The starting design was a small helical binder that laid its first and third helices against a helical face of the target, a hemerythrin-like domain-containing protein from a Chrysiogenetes bacterium.

Starting binder: MSPREYARAARAYVRAVRRIEPILRRLVRRAQDGDGDGVAEAREELEEAFDALEDLADALIDADPEATFFRESRRIMRRIRRALR

Target: MESAKGVLKEHQDINILVRDLGKVVQWEVTLLSELSVRGQLRADLIALCVQLERHFATEEAGHYLEEIGRRDPGARDELAALQDEHPTLMELFIQAQKACDHSSHEAMDKLKEILRRGLHMLQHHEQRETALVRKVFGG

Structure prediction before any mutation:
């Protein structure tokens, strides 16, 4: 026959196991959250690098830059500057992607700085390119 | 694997990682409630999720052996999986 004392001891033993399990789960959730955030950023950077590589290759192969320089010779310096930025932009986002391989505070600070520079440079690059296309083609 | 397929697989991996936390929270809740059948069900679901993660990680590592993220993530997931047995 099980006594009331035995039932209370089983409840105490169960409560200890639940508490210990809860601590393990909380620690694993913190680790999973860090992997999820860093992993999402890495996945987004992989996709960005794929899109930019194709975009820059299309621009460089499509002859439209030659047509702009032909129609507006005064735009040739800006066209050269824009094309020269392509390798720099690719390198920044590749470096950001590689920084996601590390979880250290240093790696995250480096990642934030690279992203700030790269995204700003990309935005400015796209604005300058759009302005040039509108100037030459009236669009 | 093409670059676009790789990018898609990387996103699928992250999505699969995010599936683990809800299962773990259900495991703890059901254990607190004394629901032994519910605990067993959550453990099965967790094993299936870890199997899926293993398959995705293997494919991503094969596609880009020099990237360390998926290799390190697989190692971490294996450690978590062992800790929960």
């Amino acid at each position: 026959m099980e006594s009331a004392k035995g039932v209370l001891k089983e409840h105490q033993d169960i409560n200890i196991l639940v508490r210990d399990l809860g601590k393990v789960v909380q620690w694993e959730v913190t680790l999973l959250s860090e992997l999820s955030v860093r992993g999402q950023l890495r996945a987004d950077l992989i996709a960005l690098c794929v899109q930019l590589e194709r975009h820059f290759a299309t621009e460089e192969a499509g002859h439209y830059l030659e047509e702009i320089g032909r129609r507006d010779p005064g735009a040739r310096d800006e066209l050269a500057a824009l094309q020269d930025e392509h390798p720099t932009l690719m390198e920044l986002f590749i470096q950001a992607q590689k920084a996601c391989d590390h979880s250290s505070h240093e790696a995250m600070d480096k990642l934030k700085e690279i992203l700030r520079r790269g995204l700003h440079m990309l935005q400015h690059h796209e604005q300058r390119e759009t302005a040039l296309v509108r100037k030459v083609f009236g669009g | 694997m093409s670059p676009r397929e790789y990018a898609r697989a990387a996103r699928a991996y992250v999505r699969a990682v995010r599936r683990i936390e809800p299962i773990l929270r259900r495991l703890v809740r059901r254990a607190q409630d004394g629901d032994g059948d519910g605990v067993a069900e959550a453990r099965e679901e967790l094993e299936e999720a870890f199997d899926a993660l293993e398959d995705l990680a293997d494919a991503l590592i094969d596609a880009d052996p020099e990237a360390t993220f998926f290799r390190e993530s697989r190692r971490i997931m294996r450690r978590i999986r062992r800790a929960l047995r």

All structures and binding effects described here were computed, not observed. Binder helix 1 ran along the target from V18 to V50, with a salt bridge from binder R11 to target D44. Helix 3 covered the target's L31, L32 and L35 and reached its D101. Each step edited the baseline, meaning the best binder so far.

The first step was R18K/A31E/E72I. Binder R18 had hydrogen-bonded to target S36 and Q40, while A31 and E72 only grazed the target. Introducing these edits sharply lowered the predicted affinity. No reliable binding arrangement emerged, so the cause was unclear, though lysine may have been unable to reproduce arginine's hydrogen bonds.

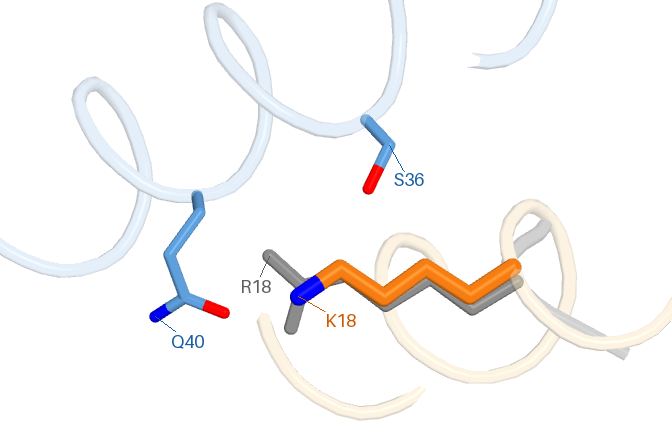
R18K near target S36 and Q40, overlaid on the earlier pose, with the old side chain gray, the new one orange and target residues blue. In every panel, a dashed line is a polar contact in that particular model; the description keeps to bonds found in a majority of the models.

Next came A10V/R18E/R79P, at positions that had touched target A43, S36 and Q40, and W27, respectively. These edits were predicted to disfavor binding. The model could not place the binder with confidence. Proline may have disrupted helix 3, and the arginine at binder position 18 was gone again.

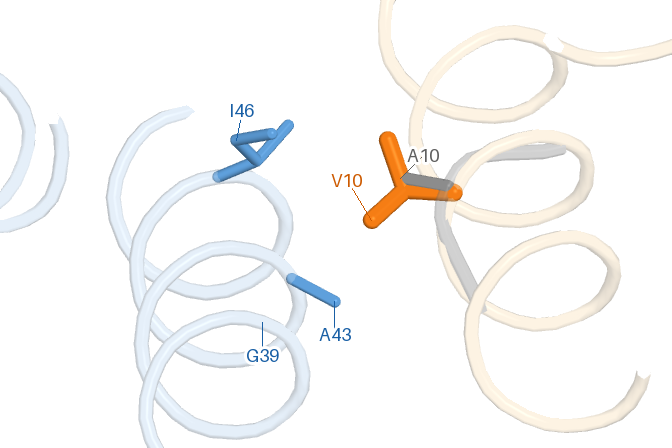
A10V overlaid on the earlier pose, near target G39, A43 and I46.

E21I/Q32V replaced binder residues resting on target V29 and V18. Carrying them, the binder was expected to bind about as well as the baseline. Its I21 added target L32, while its V32 scarcely reached V18, so gain and loss may have cancelled.

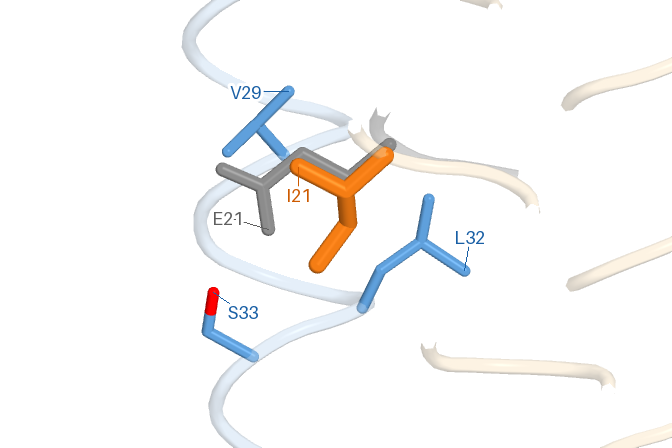
E21I with target V29, L32 and S33.

In P3R/L24F, the old proline had met target V50 and the leucine target V25. The predicted affinity roughly equalled the baseline's. Binder R3 gained a salt bridge to target E53 and F24 added target L21, but losses elsewhere, including a backbone hydrogen bond to target D101, perhaps offset them.

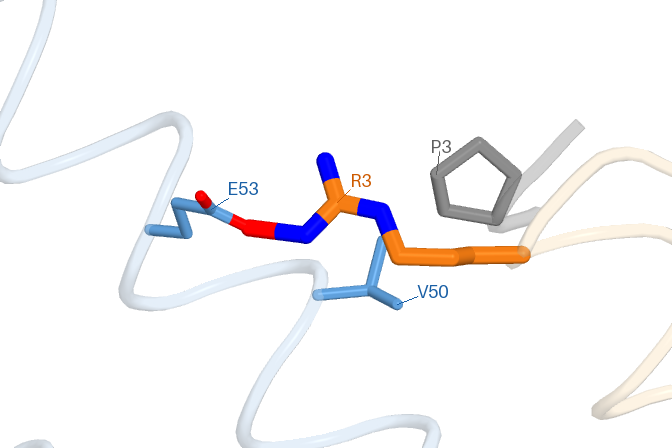
P3R with target V50 and E53.

I20M/I80F changed two isoleucines that had lain against target L32, the second also against E28. Introducing them left the computed affinity about the same. The binder shifted, with its F80 on target V25, E28 and V29 and its M20 hardly engaged, apparently an even trade.

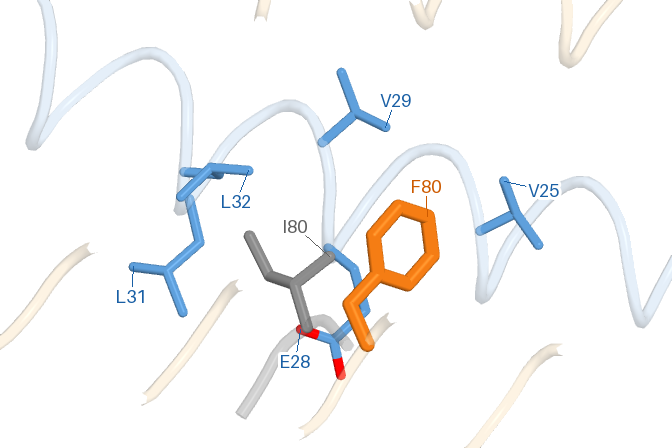
I80F with target V25, E28, V29, L31 and L32.

A10F/T68Q/I80R altered the contact with target A43, the hydrogen bonds to D101, and the contact with E28 and L32. The combination was predicted to disfavor binding strongly, and it yielded no dependable placement. Crowding by phenylalanine or a charge beside target L32 could have been responsible.

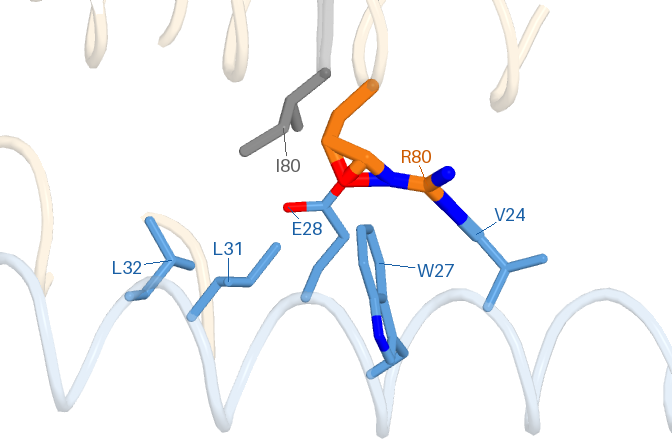
I80R with target V24, W27, E28, L31 and L32.

Then came L24V/A83L. Binder L24 had rested on target V25, and A83 had only brushed target E28. Carrying these edits, the binder was predicted to be much stronger, and it became the baseline. Both new side chains met target V25 as the binder settled into a shifted position. Trimming one side chain while enlarging the other probably improved the nonpolar fit, though neither was tested alone.

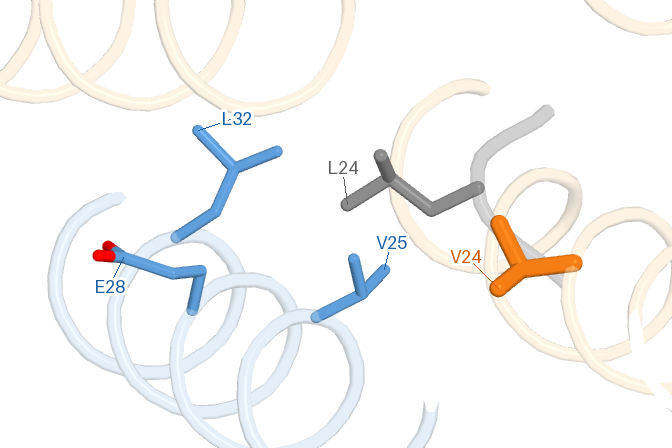
L24V with target V25, E28 and L32.

V24F/I80T replaced the valine on target V25 and an isoleucine now touching target E28 and V29. The modelled affinity trailed the baseline's. Binder F24 kept its contact, but T80 lost target V29. Since an earlier variant had tolerated F24, the smaller, polar threonine was a plausible cause, although the binder's position had changed since then.

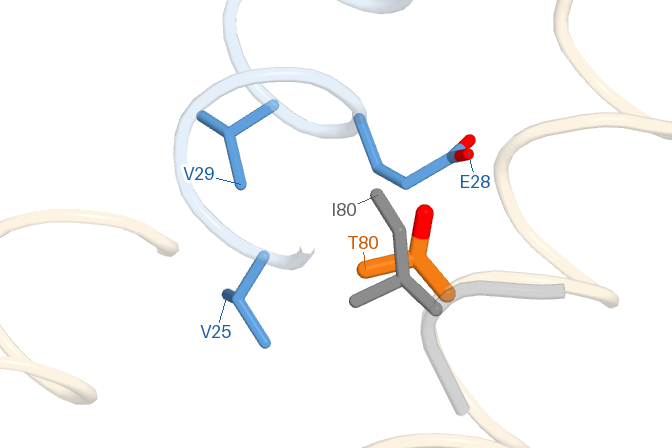
I80T with target V25, E28 and V29.

In Y6D/R11W, the tyrosine had lain on target A43, and the arginine had touched target Q40 and salt-bridged to D44. Introducing the pair greatly lowered the predicted affinity. The binder moved, its D6 found no stable partner, and its W11 met target A43 and A47 and hydrogen-bonded to D44. Removing a positive charge and adding a negative one probably suited this acidic spot poorly.

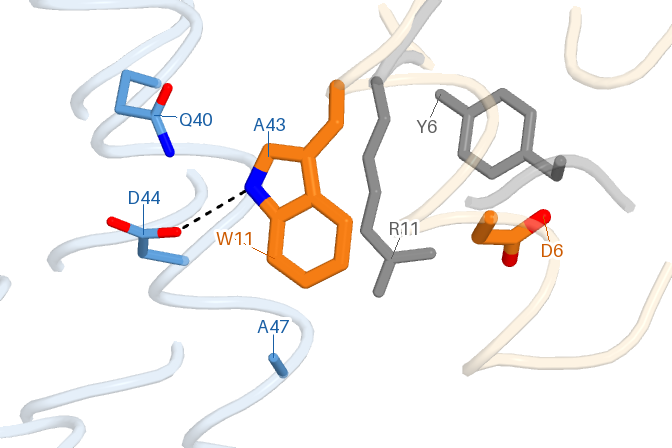
R11W and Y6D with target Q40, A43, D44 and A47, the old binder overlaid on the new pose.

A10L/F69I/L83A followed. Binder A10 had touched target Q40, F69 had spanned target R38, G39, R42, C100 and D101, and L83 had covered target V25. The edits disfavored binding in the model. Binder L10 reached target G39, R42 and A43, but I69 retained only R38 and D101, and A83 all but left V25. The thinner coverage from helix 3 may have outweighed the gain.

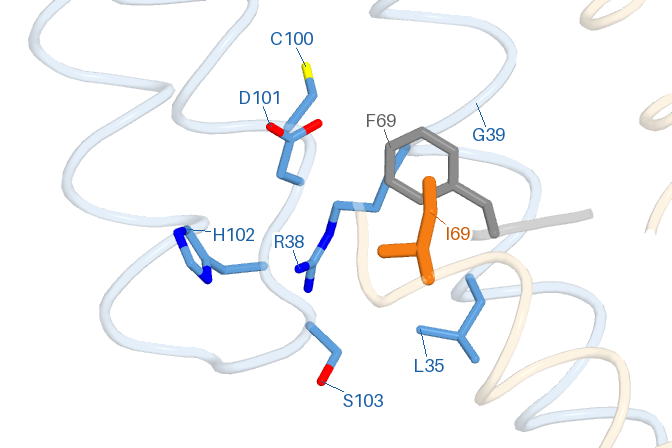
F69I with target L35, R38, G39, C100, D101, H102 and S103.

A7Q/E72R changed an alanine on target A43 and a glutamate skimming target L35. With these edits, the binder was predicted to be about as strong as the baseline. Its Q7 hydrogen-bonded to target D44 and its R72 leaned on target L35. New polar bonds can bring little when they merely replace bonds to water.

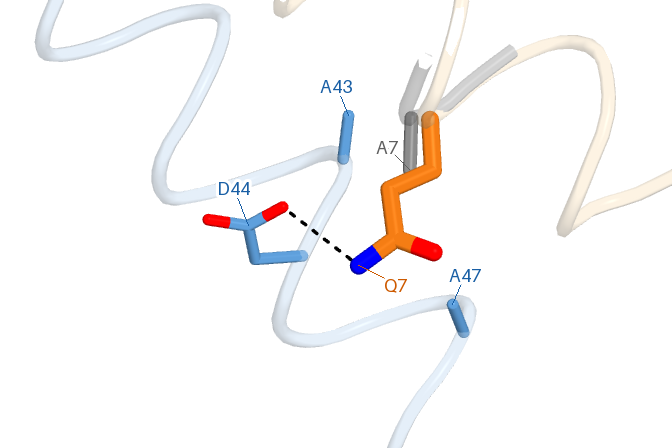
A7Q with target A43, D44 and A47.

A7L/R25Q/R79S replaced that same alanine and two arginines, which had hydrogen-bonded to target Q26 and salt-bridged to target E28, respectively. The expected affinity fell below the baseline's. The binder shifted, and its L7 added target A47, but Q25 and S79 made no lasting contact. Both were probably too short to stand in for arginine.

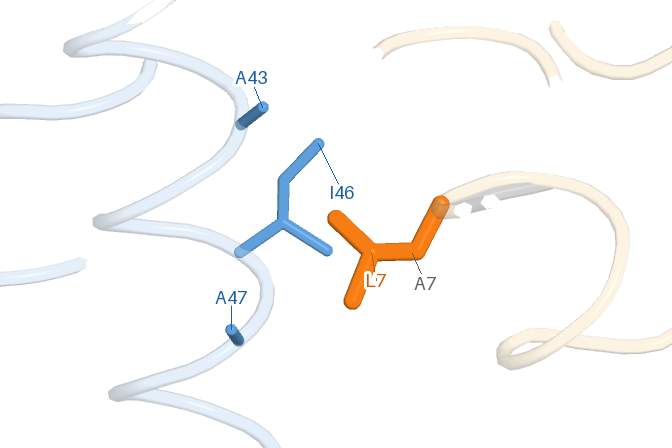
A7L with target A43, I46 and A47, the old binder overlaid on the new pose.

In F70Q/E72L/S73L, the phenylalanine had lain over target G39, the glutamate near L35, and the serine near L32, L35 and S36. Introducing these edits lowered the computed affinity steeply. No trustworthy complex was available to explain why, but losing the ring over the glycine or crowding at binder position 73 was plausible.

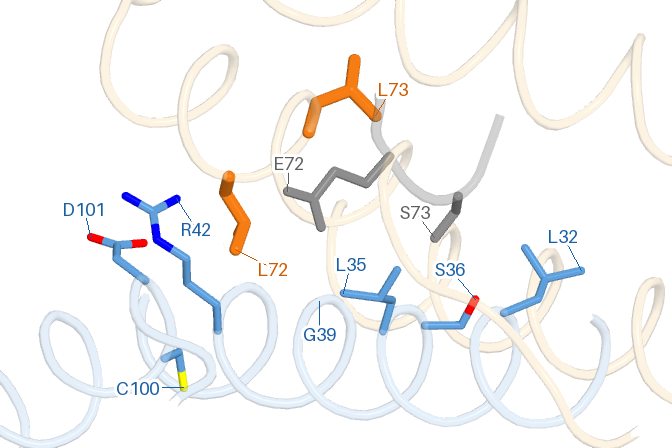
E72L and S73L overlaid on the earlier pose, near target L32, L35, S36, G39, R42, C100 and D101.

R4M/R11M/V14L changed binder R4 on target Q51, R11 on Q40 and D44, and V14 on S36, V37 and Q40. These edits were predicted to disfavor binding. Binder L14 kept the valine's partners, M4 scarcely made contact, and M11 held Q40 without the salt bridge. As with tryptophan, the missing charge opposite target D44 was a likely cost.

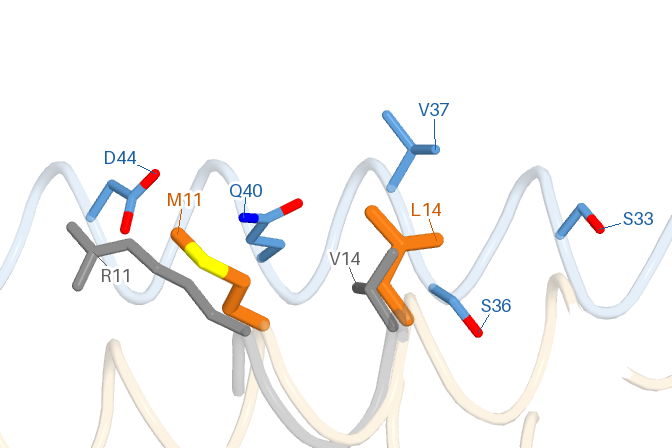
V14L and R11M with target S33, S36, V37, Q40 and D44.

Next was V28L/T68R/F69P. Binder V28 had grazed target V18 and G22, T68 no longer had a steady partner, and F69 spanned the patch from target R38 to D101. Carrying these edits, the binder was predicted to be stronger, and it became the baseline. Its L28 reached target G22 and Q26, R68 met target D101 with a backbone hydrogen bond, and P69 kept most of the phenylalanine's partners. Proline often suits the beginning of a helix and may have steadied this one, but no edit could be credited alone.

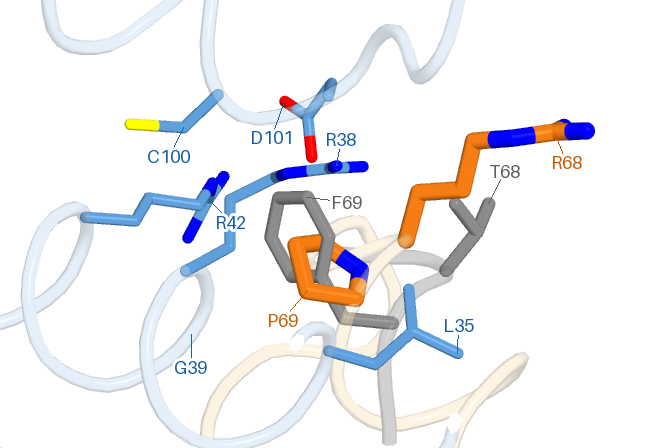
F69P and T68R with target L35, R38, G39, R42, C100 and D101.

Y13F/E72V changed residues lying on target S36 and L35. The modelled affinity roughly matched the baseline's. Both contacts persisted, suggesting that neither the tyrosine's hydroxyl nor the glutamate's charge mattered much.

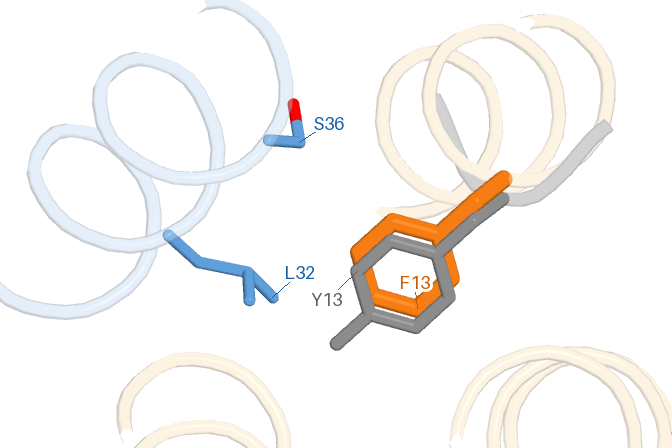
Y13F with target L32 and S36.

In P3F/L53F, the proline had touched target A47 and the leucine, in helix 2, had just reached target L32. Introducing the two rings lowered the predicted affinity. Binder F3 added target V50 and Q51 and F53 met L32, while contacts with target V37 and R42 lapsed elsewhere. The contacts did not clearly explain the decline.

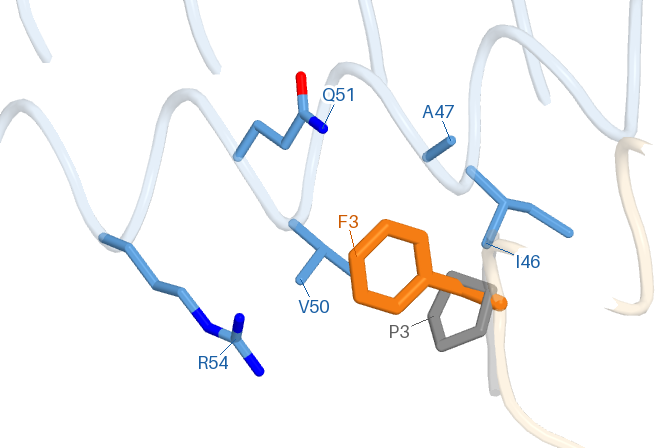
P3F with target I46, A47, V50, Q51 and R54.

The best design overall carried L24V/V28L/T68R/F69P/A83L. It had a confidently modelled interface and was predicted to bind far more strongly than the start.

Final binder: MSPREYARAARAYVRAVRRIEPIVRRLLRRAQDGDGDGVAEAREELEEAFDALEDLADALIDADPEARPFRESRRIMRRIRRLLR

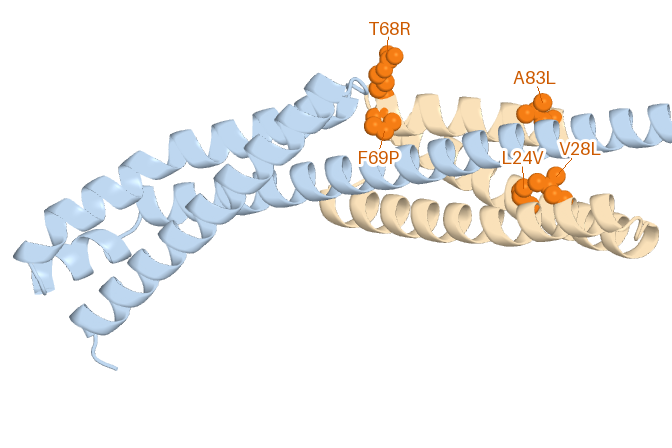
The final complex, with the target pale blue, the binder pale orange and the side chains that differ from the start as orange spheres.

Taken together, the predictions favored aliphatic cover for the target's V25, V29, L31 and L32, supplied by binder V17, V24, I76, M77, I80, L83 and L84, with binder L28 extending toward target G22. Around this patch they favored complementary charges: binder R11 opposite target D44, R79 opposite E28, and D64 opposite R42. Near target G39 and D101, the favored arrangement was binder R68, P69 and aromatic F70. Binder Y6 and A7 covered target A43, while positions 13 and 72 accepted some variation.

The predictions argued against removing the salt-bridging arginines, putting polar residues at binder positions 70 or 80, enlarging A10 or S73, and placing proline well inside a helix. Because edits always came in groups, each of these preferences remained an inference, and extra contacts alone did not reliably improve predicted binding.